The target is a GrpB family protein from Bacillota.

Target sequence: MHTKHIEIENYDPKWLFNFNKIKNILVAKLDGFVLDIEHVGSTAVVGLCAKPILDIDVVIKDYSNFDLIKRKLSKLGYTCEGDLGIPDRFAFCYDESKSKLFRHHLYVCPVFF

Starting binder: QRKYRLNKLIRVVAELAKAAAEQAGYSEEETNALERRFYLKARENRGSERFRRKLISVLKKLKENPKNASEQLAEVEDLLDA

Here is the predicted structure of the unmutated complex.
Amino acid sequence: MHTKHIEIENYDPKWLFNFNKIKNILVAKLDGFVLDIEHVGSTAVVGLCAKPILDIDVVIKDYSNFDLIKRKLSKLGYTCEGDLGIPDRFAFCYDESKSKLFRHHLYVCPVFF
Amino acid sequence: QRKYRLNKLIRVVAELAKAAAEQAGYSEEETNALERRFYLKARENRGSERFRRKLISVLKKLKENPKNASEQLAEVEDLLDA
Repeated sequence: MHTKHIEIENYDPKWLFNFNKIKNILVAKLDGFVLDIEHVGSTAVVGLCAKPILDIDVVIKDYSNFDLIKRKLSKLGYTCEGDLGIPDRFAFCYDESKSKLFRHHLYVCPVFF
Repeated sequence: QRKYRLNKLIRVVAELAKAAAEQAGYSEEETNALERRFYLKARENRGSERFRRKLISVLKKLKENPKNASEQLAEVEDLLDA
């Protein structure tokens, strides 16, 4: 399946604003079970042109609470798609037609280093 | 507040490489393969200051050429071949 065509745009400060909105929601649901919520990808680099799709990592210490984290995320509309062949990076999808959040990809991953 | 930890640097460069591959017309399978190669390379070089400096260099070059997917992919491929 081809991805939706979305054009590269000049850096937009609203990407940070919208990331923080999503981060606040995630923190409220996951607080105490995750290490951090990080803005990654090209929209996280000030001044860099990017497709206006945020990339967001839920950073965990280990997999001890992974099932609980999956259940908490499911209550926000996220479904785990697995690692999709990339070890230690679990992709989550959501129904974009029902979401009011800025378009984003969500991942759960441990600290690599 | 914001800082480029090694994990974050890896994730930023990986997603930039994915975006460049998609823009260059790579199939989903080709893009996934590129991502897998990148993460394997990063794991093999865990703790390497040389690799960290190469990542920073690649990121700077990607920022200089933000709309040239072919050039961006060339920089990533050079990193993977090192």

All structures and outcomes below are computed by a structural model, so treat them as plausible but experimentally unverified.

The first design is E35->T, in the binder's second helix, where E35 touches target I86 and forms a salt bridge with target R89. The edit is expected to leave affinity intact. T35 still reaches I86 but loses the bridge, which suggests that this charge pair contributes little. The starting binder remains the parent.

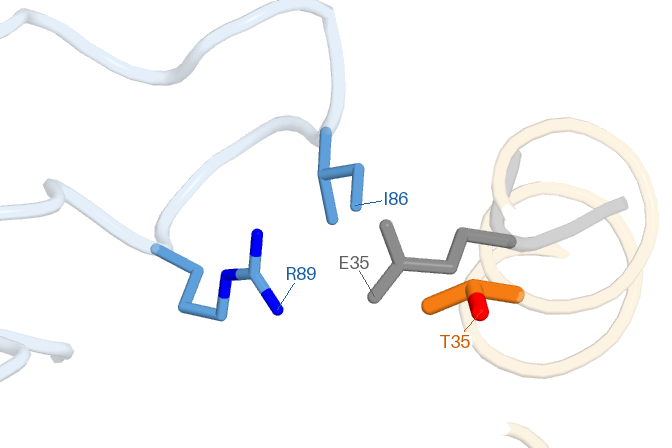
E35->T beside target I86 and R89, with the old side chain in gray, the new one in orange and target residues in blue. Dashes in these pictures mark polar contacts in a single prediction; only those that persist from model to model count as bonds in the text.

Next is N7->Y/L16->S/R36->T. In the binder's first helix, N7 touches target V111 and F112 and hydrogen-bonds to the F112 backbone, while L16 rests against target S42 and L48. R36, in the second helix, meets target G85. In silico, the combination looks like a wash, so the parent stays. Y7 lies against target D57, C109 and F113, S16 hydrogen-bonds to S42, and T36 has no lasting contact. Gains and losses may be cancelling.

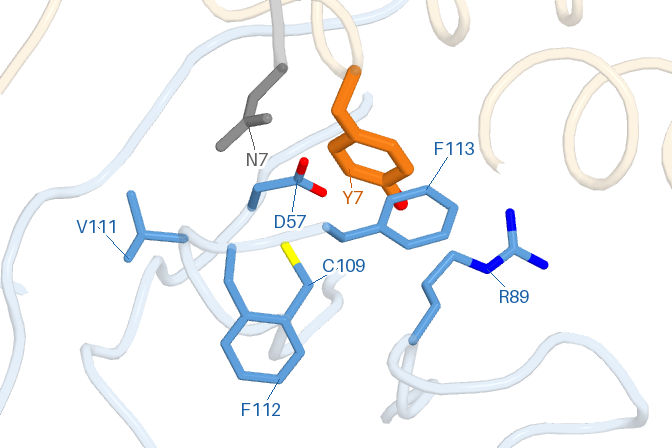
N7->Y with target D57, R89, C109, V111, F112 and F113.

V12->I changes a first-helix residue that sits against target V40. The model has this binder holding the target more tightly, and it becomes the parent. I12 keeps the V40 contact, while binder K8 now touches target E38 and binder K67 touches target C49. The extra carbon plausibly fills this nonpolar spot better.

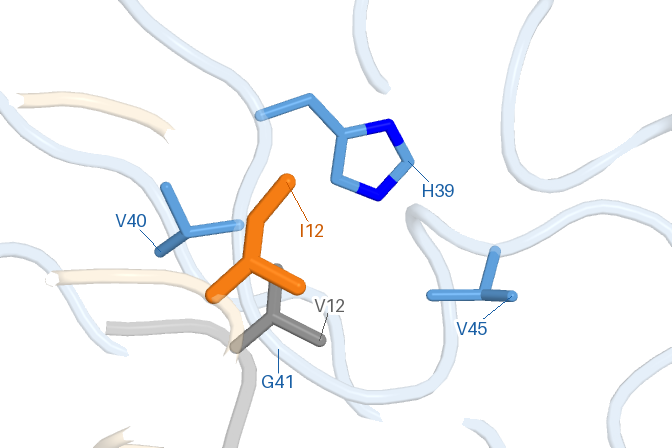
V12->I with target H39, V40, G41 and V45.

N7->L replaces the asparagine that, in this parent, touches target V111 and hydrogen-bonds to the backbone of target F112. With leucine in, the binder is predicted to be weaker, and the edit is dropped. L7 meets target C109 and F113 instead, binder I12 slides from target V40 to G41 and V45, and binder E15 loses its salt bridge to target R89. The missing hydrogen bond may matter, though the earlier design with Y7 managed without it.

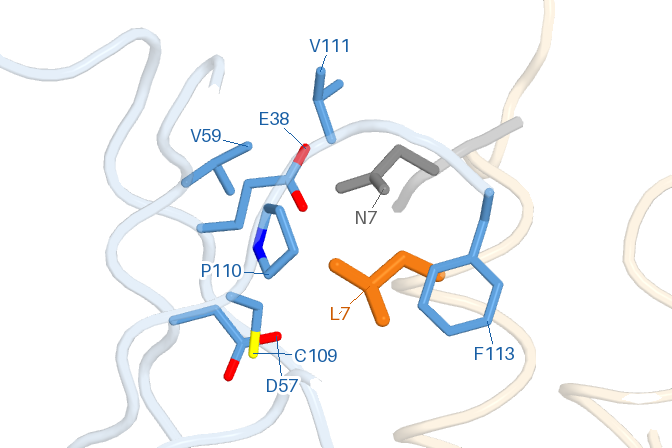
N7->L with target E38, D57, V59, C109, V111 and F113.

I12->A shortens the binder side chain that contacts target V40. This is expected to lower affinity, so I12 stays. A12 only grazes target G41, S42, V45 and L48, and binder R11 and E15 lose packing against target D57 and G41, respectively. Isoleucine ahead of both valine and alanine suggests that the site rewards nonpolar bulk.

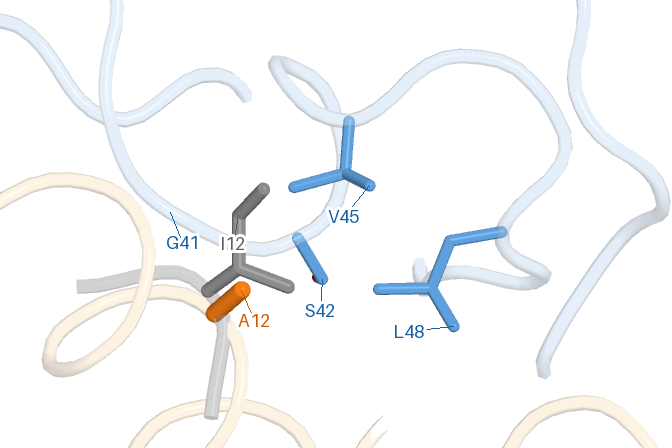
I12->A with target G41, S42, V45 and L48, the old binder overlaid on the new pose.

Then comes R11->K/R43->K/L62->E, spread across the binder's three helices. R11 touches target V40, D57, R89 and C109, pairing with D57 but sitting near the like charge of R89. R43 pairs with target D88 and touches F112, and L62 brushes target L48. Computationally this is a large downgrade, and it is discarded. Both lysines keep their salt bridges, but K11 loses packing with R89 and C109, K43 loses F112, and E62 puts a charge against nonpolar L48. Any of these could hurt, so conserving charge is apparently not enough.

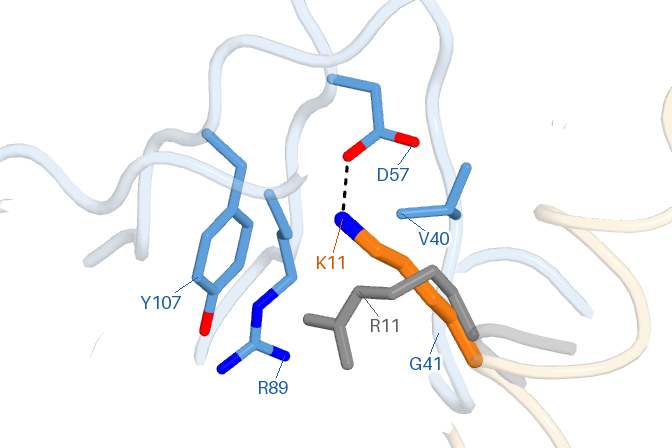
R11->K with target V40, G41, D57, R89 and Y107, the old binder overlaid on the new pose.

I10->F alters a first-helix residue with no persistent target contact. The prediction is about equally tight binding, and the parent is unchanged. F10 reaches target F112 and F113, and binder R11 also picks up F112. Those rings are at the end of the target chain and may be too mobile for added contact to pay off.

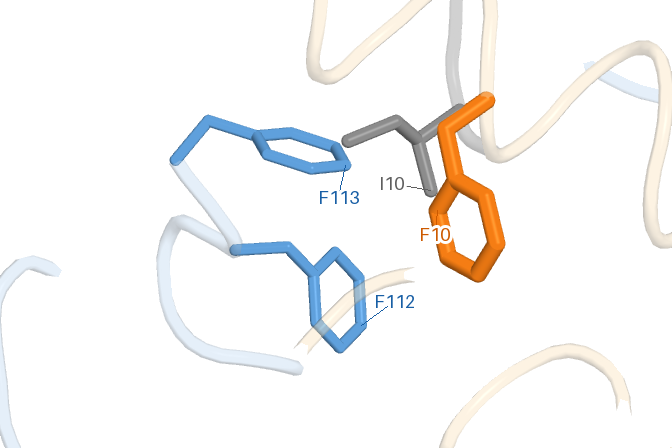
I10->F with target F112 and F113.

K67->L sits in a binder loop, where the lysine touches target C49. The modelled binder comes out neither tighter nor weaker, so K67 is retained. L67 makes the same contact, and binder P66 joins it at C49. Presumably a hydrocarbon stretch is all this spot uses, and either residue supplies one.

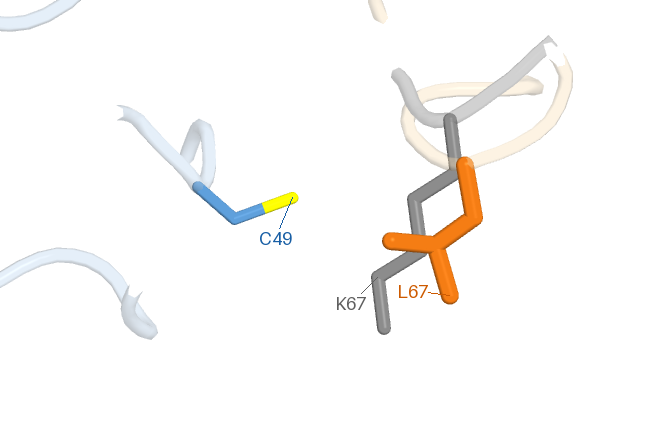
K67->L with target C49.

In E15->Y/R43->E/K63->R, binder E15 starts out against target G41, bridged to R89 and close to the like charge of D55. Binder R43 pairs with target D88 and touches F112, while K63, in the third helix, touches target V45. The set is expected to lower affinity sharply and is dropped. The model cannot place this binder reliably, so there are no new contacts to read. Repulsion between E43 and D88 is a reasonable suspect, but the other edits could contribute.

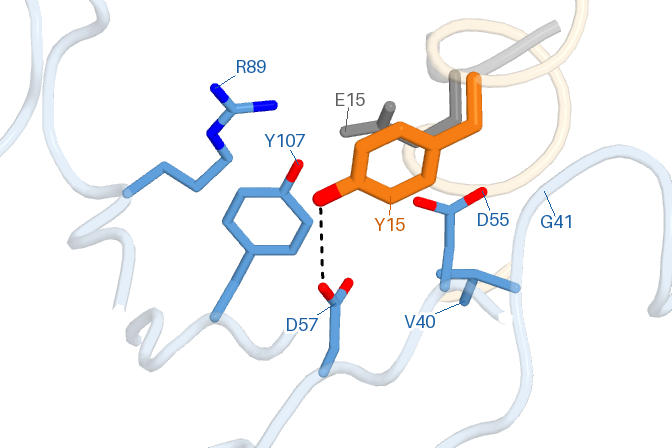
E15->Y with target V40, G41, D55, D57, R89 and Y107.

R43->W changes only the arginine that bridges to target D88 and touches target F112. In silico it looks like a downgrade, so R43 stays. W43 makes only glancing contact with target F112 and F113, and the salt bridge is gone. The ring seems to find nothing that replaces the charge pairing.

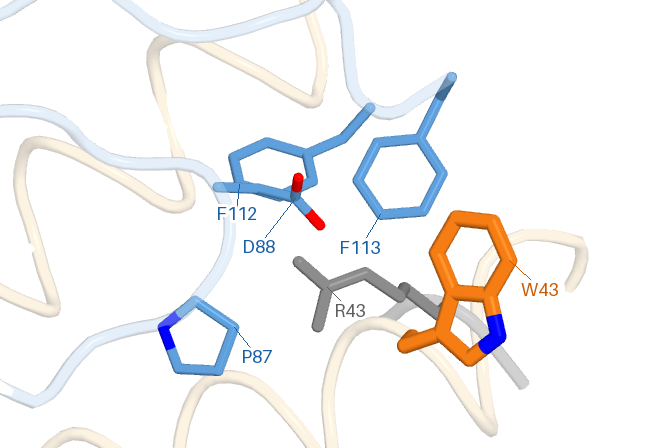
R43->W with target P87, D88, F112 and F113.

R11->Q/E15->G/N32->M involves binder R11, which contacts target V40, D57, R89 and C109, and binder E15, which lies by target G41, D55 and R89. N32, in the second helix, touches target I86. Predicted binding is about as tight as before, and the parent stands. Q11 keeps V40 and hydrogen-bonds to D57, G15 skims G41 and S42, and M32 meets target L84. The salt bridges from positions 11 and 15 seem dispensable together, perhaps because the nearby repulsions disappear with them.

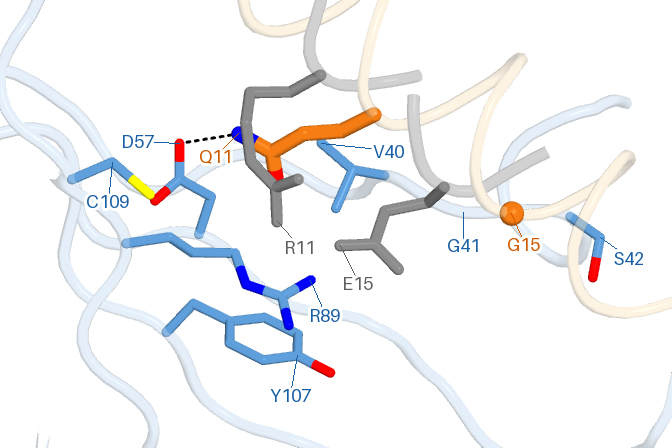
R11->Q/E15->G with target V40, G41, S42, D57, R89, Y107 and C109.

For K8->R/I10->V/E35->D, binder K8 begins against target E38, I10 has no regular partner, and E35 touches target I86 and bridges to R89. With these edits the binder is predicted to be weaker, and none is kept. R8 adds target V40 and a hydrogen bond to the target H39 backbone, V10 stays out of contact, and the shorter D35 hardly reaches I86 or R89. Binder E15 also loses its bridge to R89. Weaker contact around I86 and R89 might contribute, but the edits cannot be separated here.

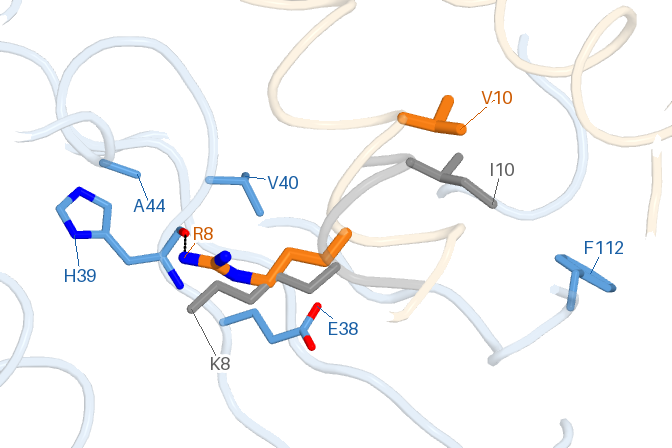
K8->R/I10->V with target E38, H39, V40, A44 and F112.

A19->S adds a hydroxyl to a first-helix residue that only brushes target S42. Affinity is expected to stay about level, and the parent carries on. S19 makes faint contact with target I8, so the position is probably too peripheral for such a small change to register.

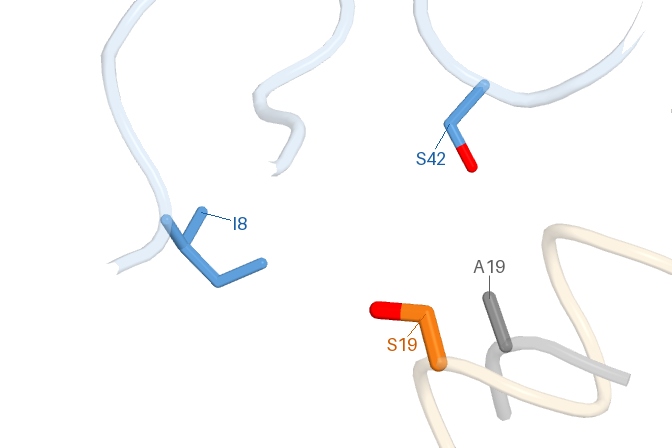
A19->S with target I8 and S42.

N7->I/R36->T/R46->E takes on binder N7, which touches target V111 and hydrogen-bonds to the F112 backbone, and binder R36, which hydrogen-bonds to the target G85 backbone and touches P87. R46, in a binder loop, lies against target F113. In silico this is a severe downgrade, and it is set aside. No dependable pose emerges, so contacts cannot explain it. T36 appeared earlier in a neutral design, which casts some suspicion on I7, E46 or the combination.

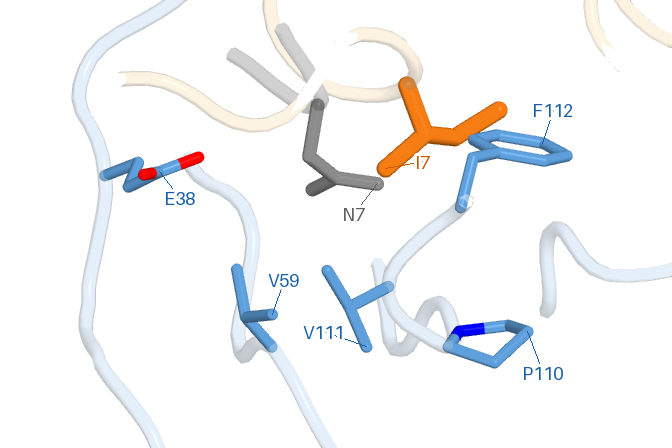
N7->I with target E38, V59, P110, V111 and F112, the variant overlaid on the parent's pose.

K3->E/R11->M/L16->M starts from binder K3, a loop residue with no stable target contact. Binder R11 touches target V40, D57, R89 and C109, bridging to D57, and binder L16 touches target S42 and L48. The model has this design binding far more tightly, and it becomes the parent with all three edits. E3 stays off the interface, M11 lies against target V40, D57 and Y107, and M16 keeps L48. Binder K8 gains target V40 and binder I12 gains target G41 and V45, although binder E15 loses its bridge to R89. Methionine at 11 plausibly offers flexible nonpolar packing without a positive charge beside R89, but the credit belongs to the set.

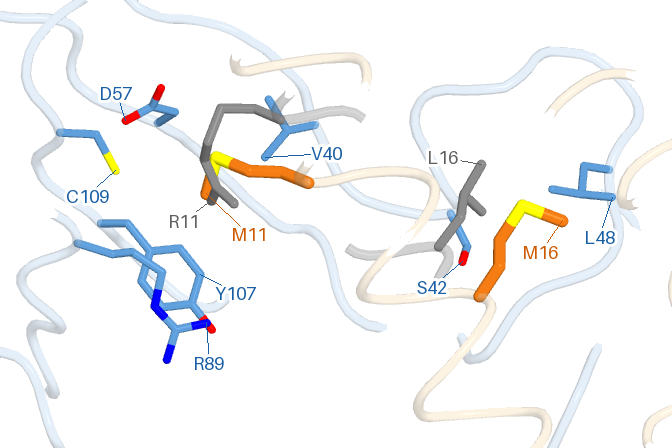
R11->M/L16->M with target V40, S42, L48, D57, R89, Y107 and C109.

K8->R now comes alone. In this parent, K8 touches target E38 and V40 and hydrogen-bonds to the target H39 backbone. Once arginine goes in, the computed result is a weaker binder, so K8 stays. R8 makes the same contacts, and binder N7 even gains a hydrogen bond to the target F113 backbone. The contacts do not account for the loss.

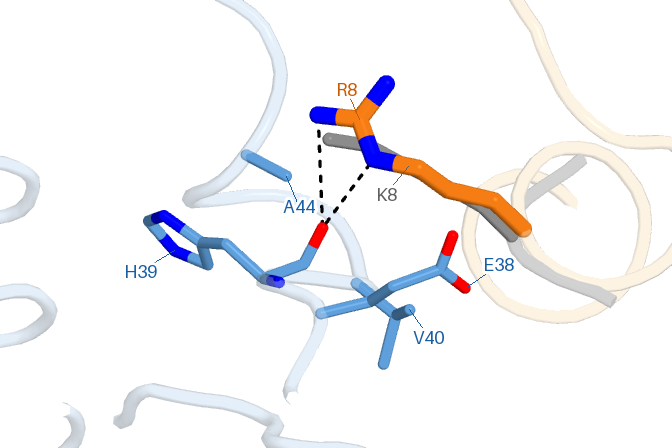
K8->R with target E38, H39, V40 and A44.

M11->I replaces the binder methionine lying against target V40, D57 and Y107. This is expected to lower affinity greatly, and M11 is kept. I11 holds on to V40 and D57 but misses Y107. Farther away, binder R36 loses target G85 and I86, and binder P66 loses target C49. A shorter, branched side chain probably fits this site poorly and shifts the whole binder, so being nonpolar is not sufficient.

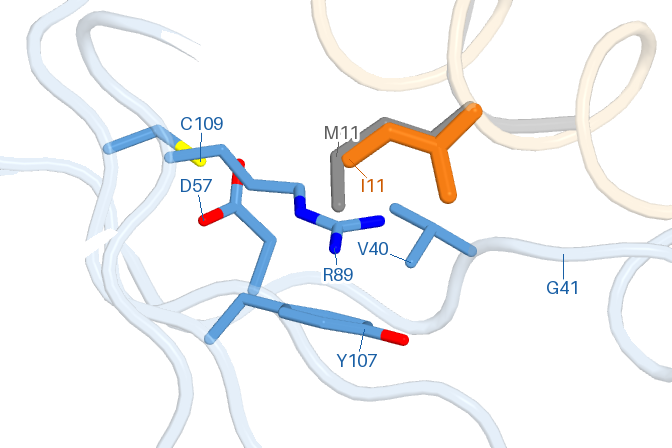
M11->I with target V40, G41, D57, R89, Y107 and C109.

The best design overall is the starting binder with K3->E/R11->M/V12->I/L16->M. It is predicted to bind far better than the start, with a confidently modelled interface.

Final binder: QREYRLNKLIMIVAEMAKAAAEQAGYSEEETNALERRFYLKARENRGSERFRRKLISVLKKLKENPKNASEQLAEVEDLLDA

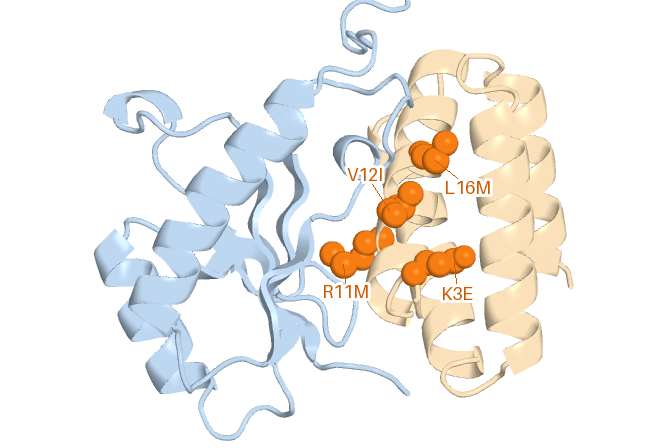
The final complex, with the target in pale blue, the binder in pale orange and side chains that differ from the start as orange spheres.

The predictions favor a binder whose first helix lays well-fitted nonpolar side chains along target V40 to L48. Position 12 does best with isoleucine, near target V40, G41 and V45. Position 11 favors a long, unbranched, neutral side chain, with methionine reaching target Y107. Methionine at 16 covers target L48, though its own contribution was never isolated. At 8, lysine is preferred to arginine beside target E38, H39 and V40, and at 7, asparagine is preferred to leucine.

The second helix covers the target's G85 to R89 loop through binder E35, R36, Y39, L40 and R43. Here the predictions favor keeping R43 opposite target D88, since every design that replaced it fell behind, although only tryptophan was tried alone. Binder E22 pairs with target K51 and binder R5 with target E38, both untested, while binder K63, P66 and K67 line target V45, L48 and C49.

The changes to avoid, by these predictions, are shrinking position 12, putting isoleucine at 11 and giving up the arginine at 43. The single edits tried at binder positions 10, 19, 35 and 67 make little predicted difference, and additional contacts alone are no guarantee of a better design.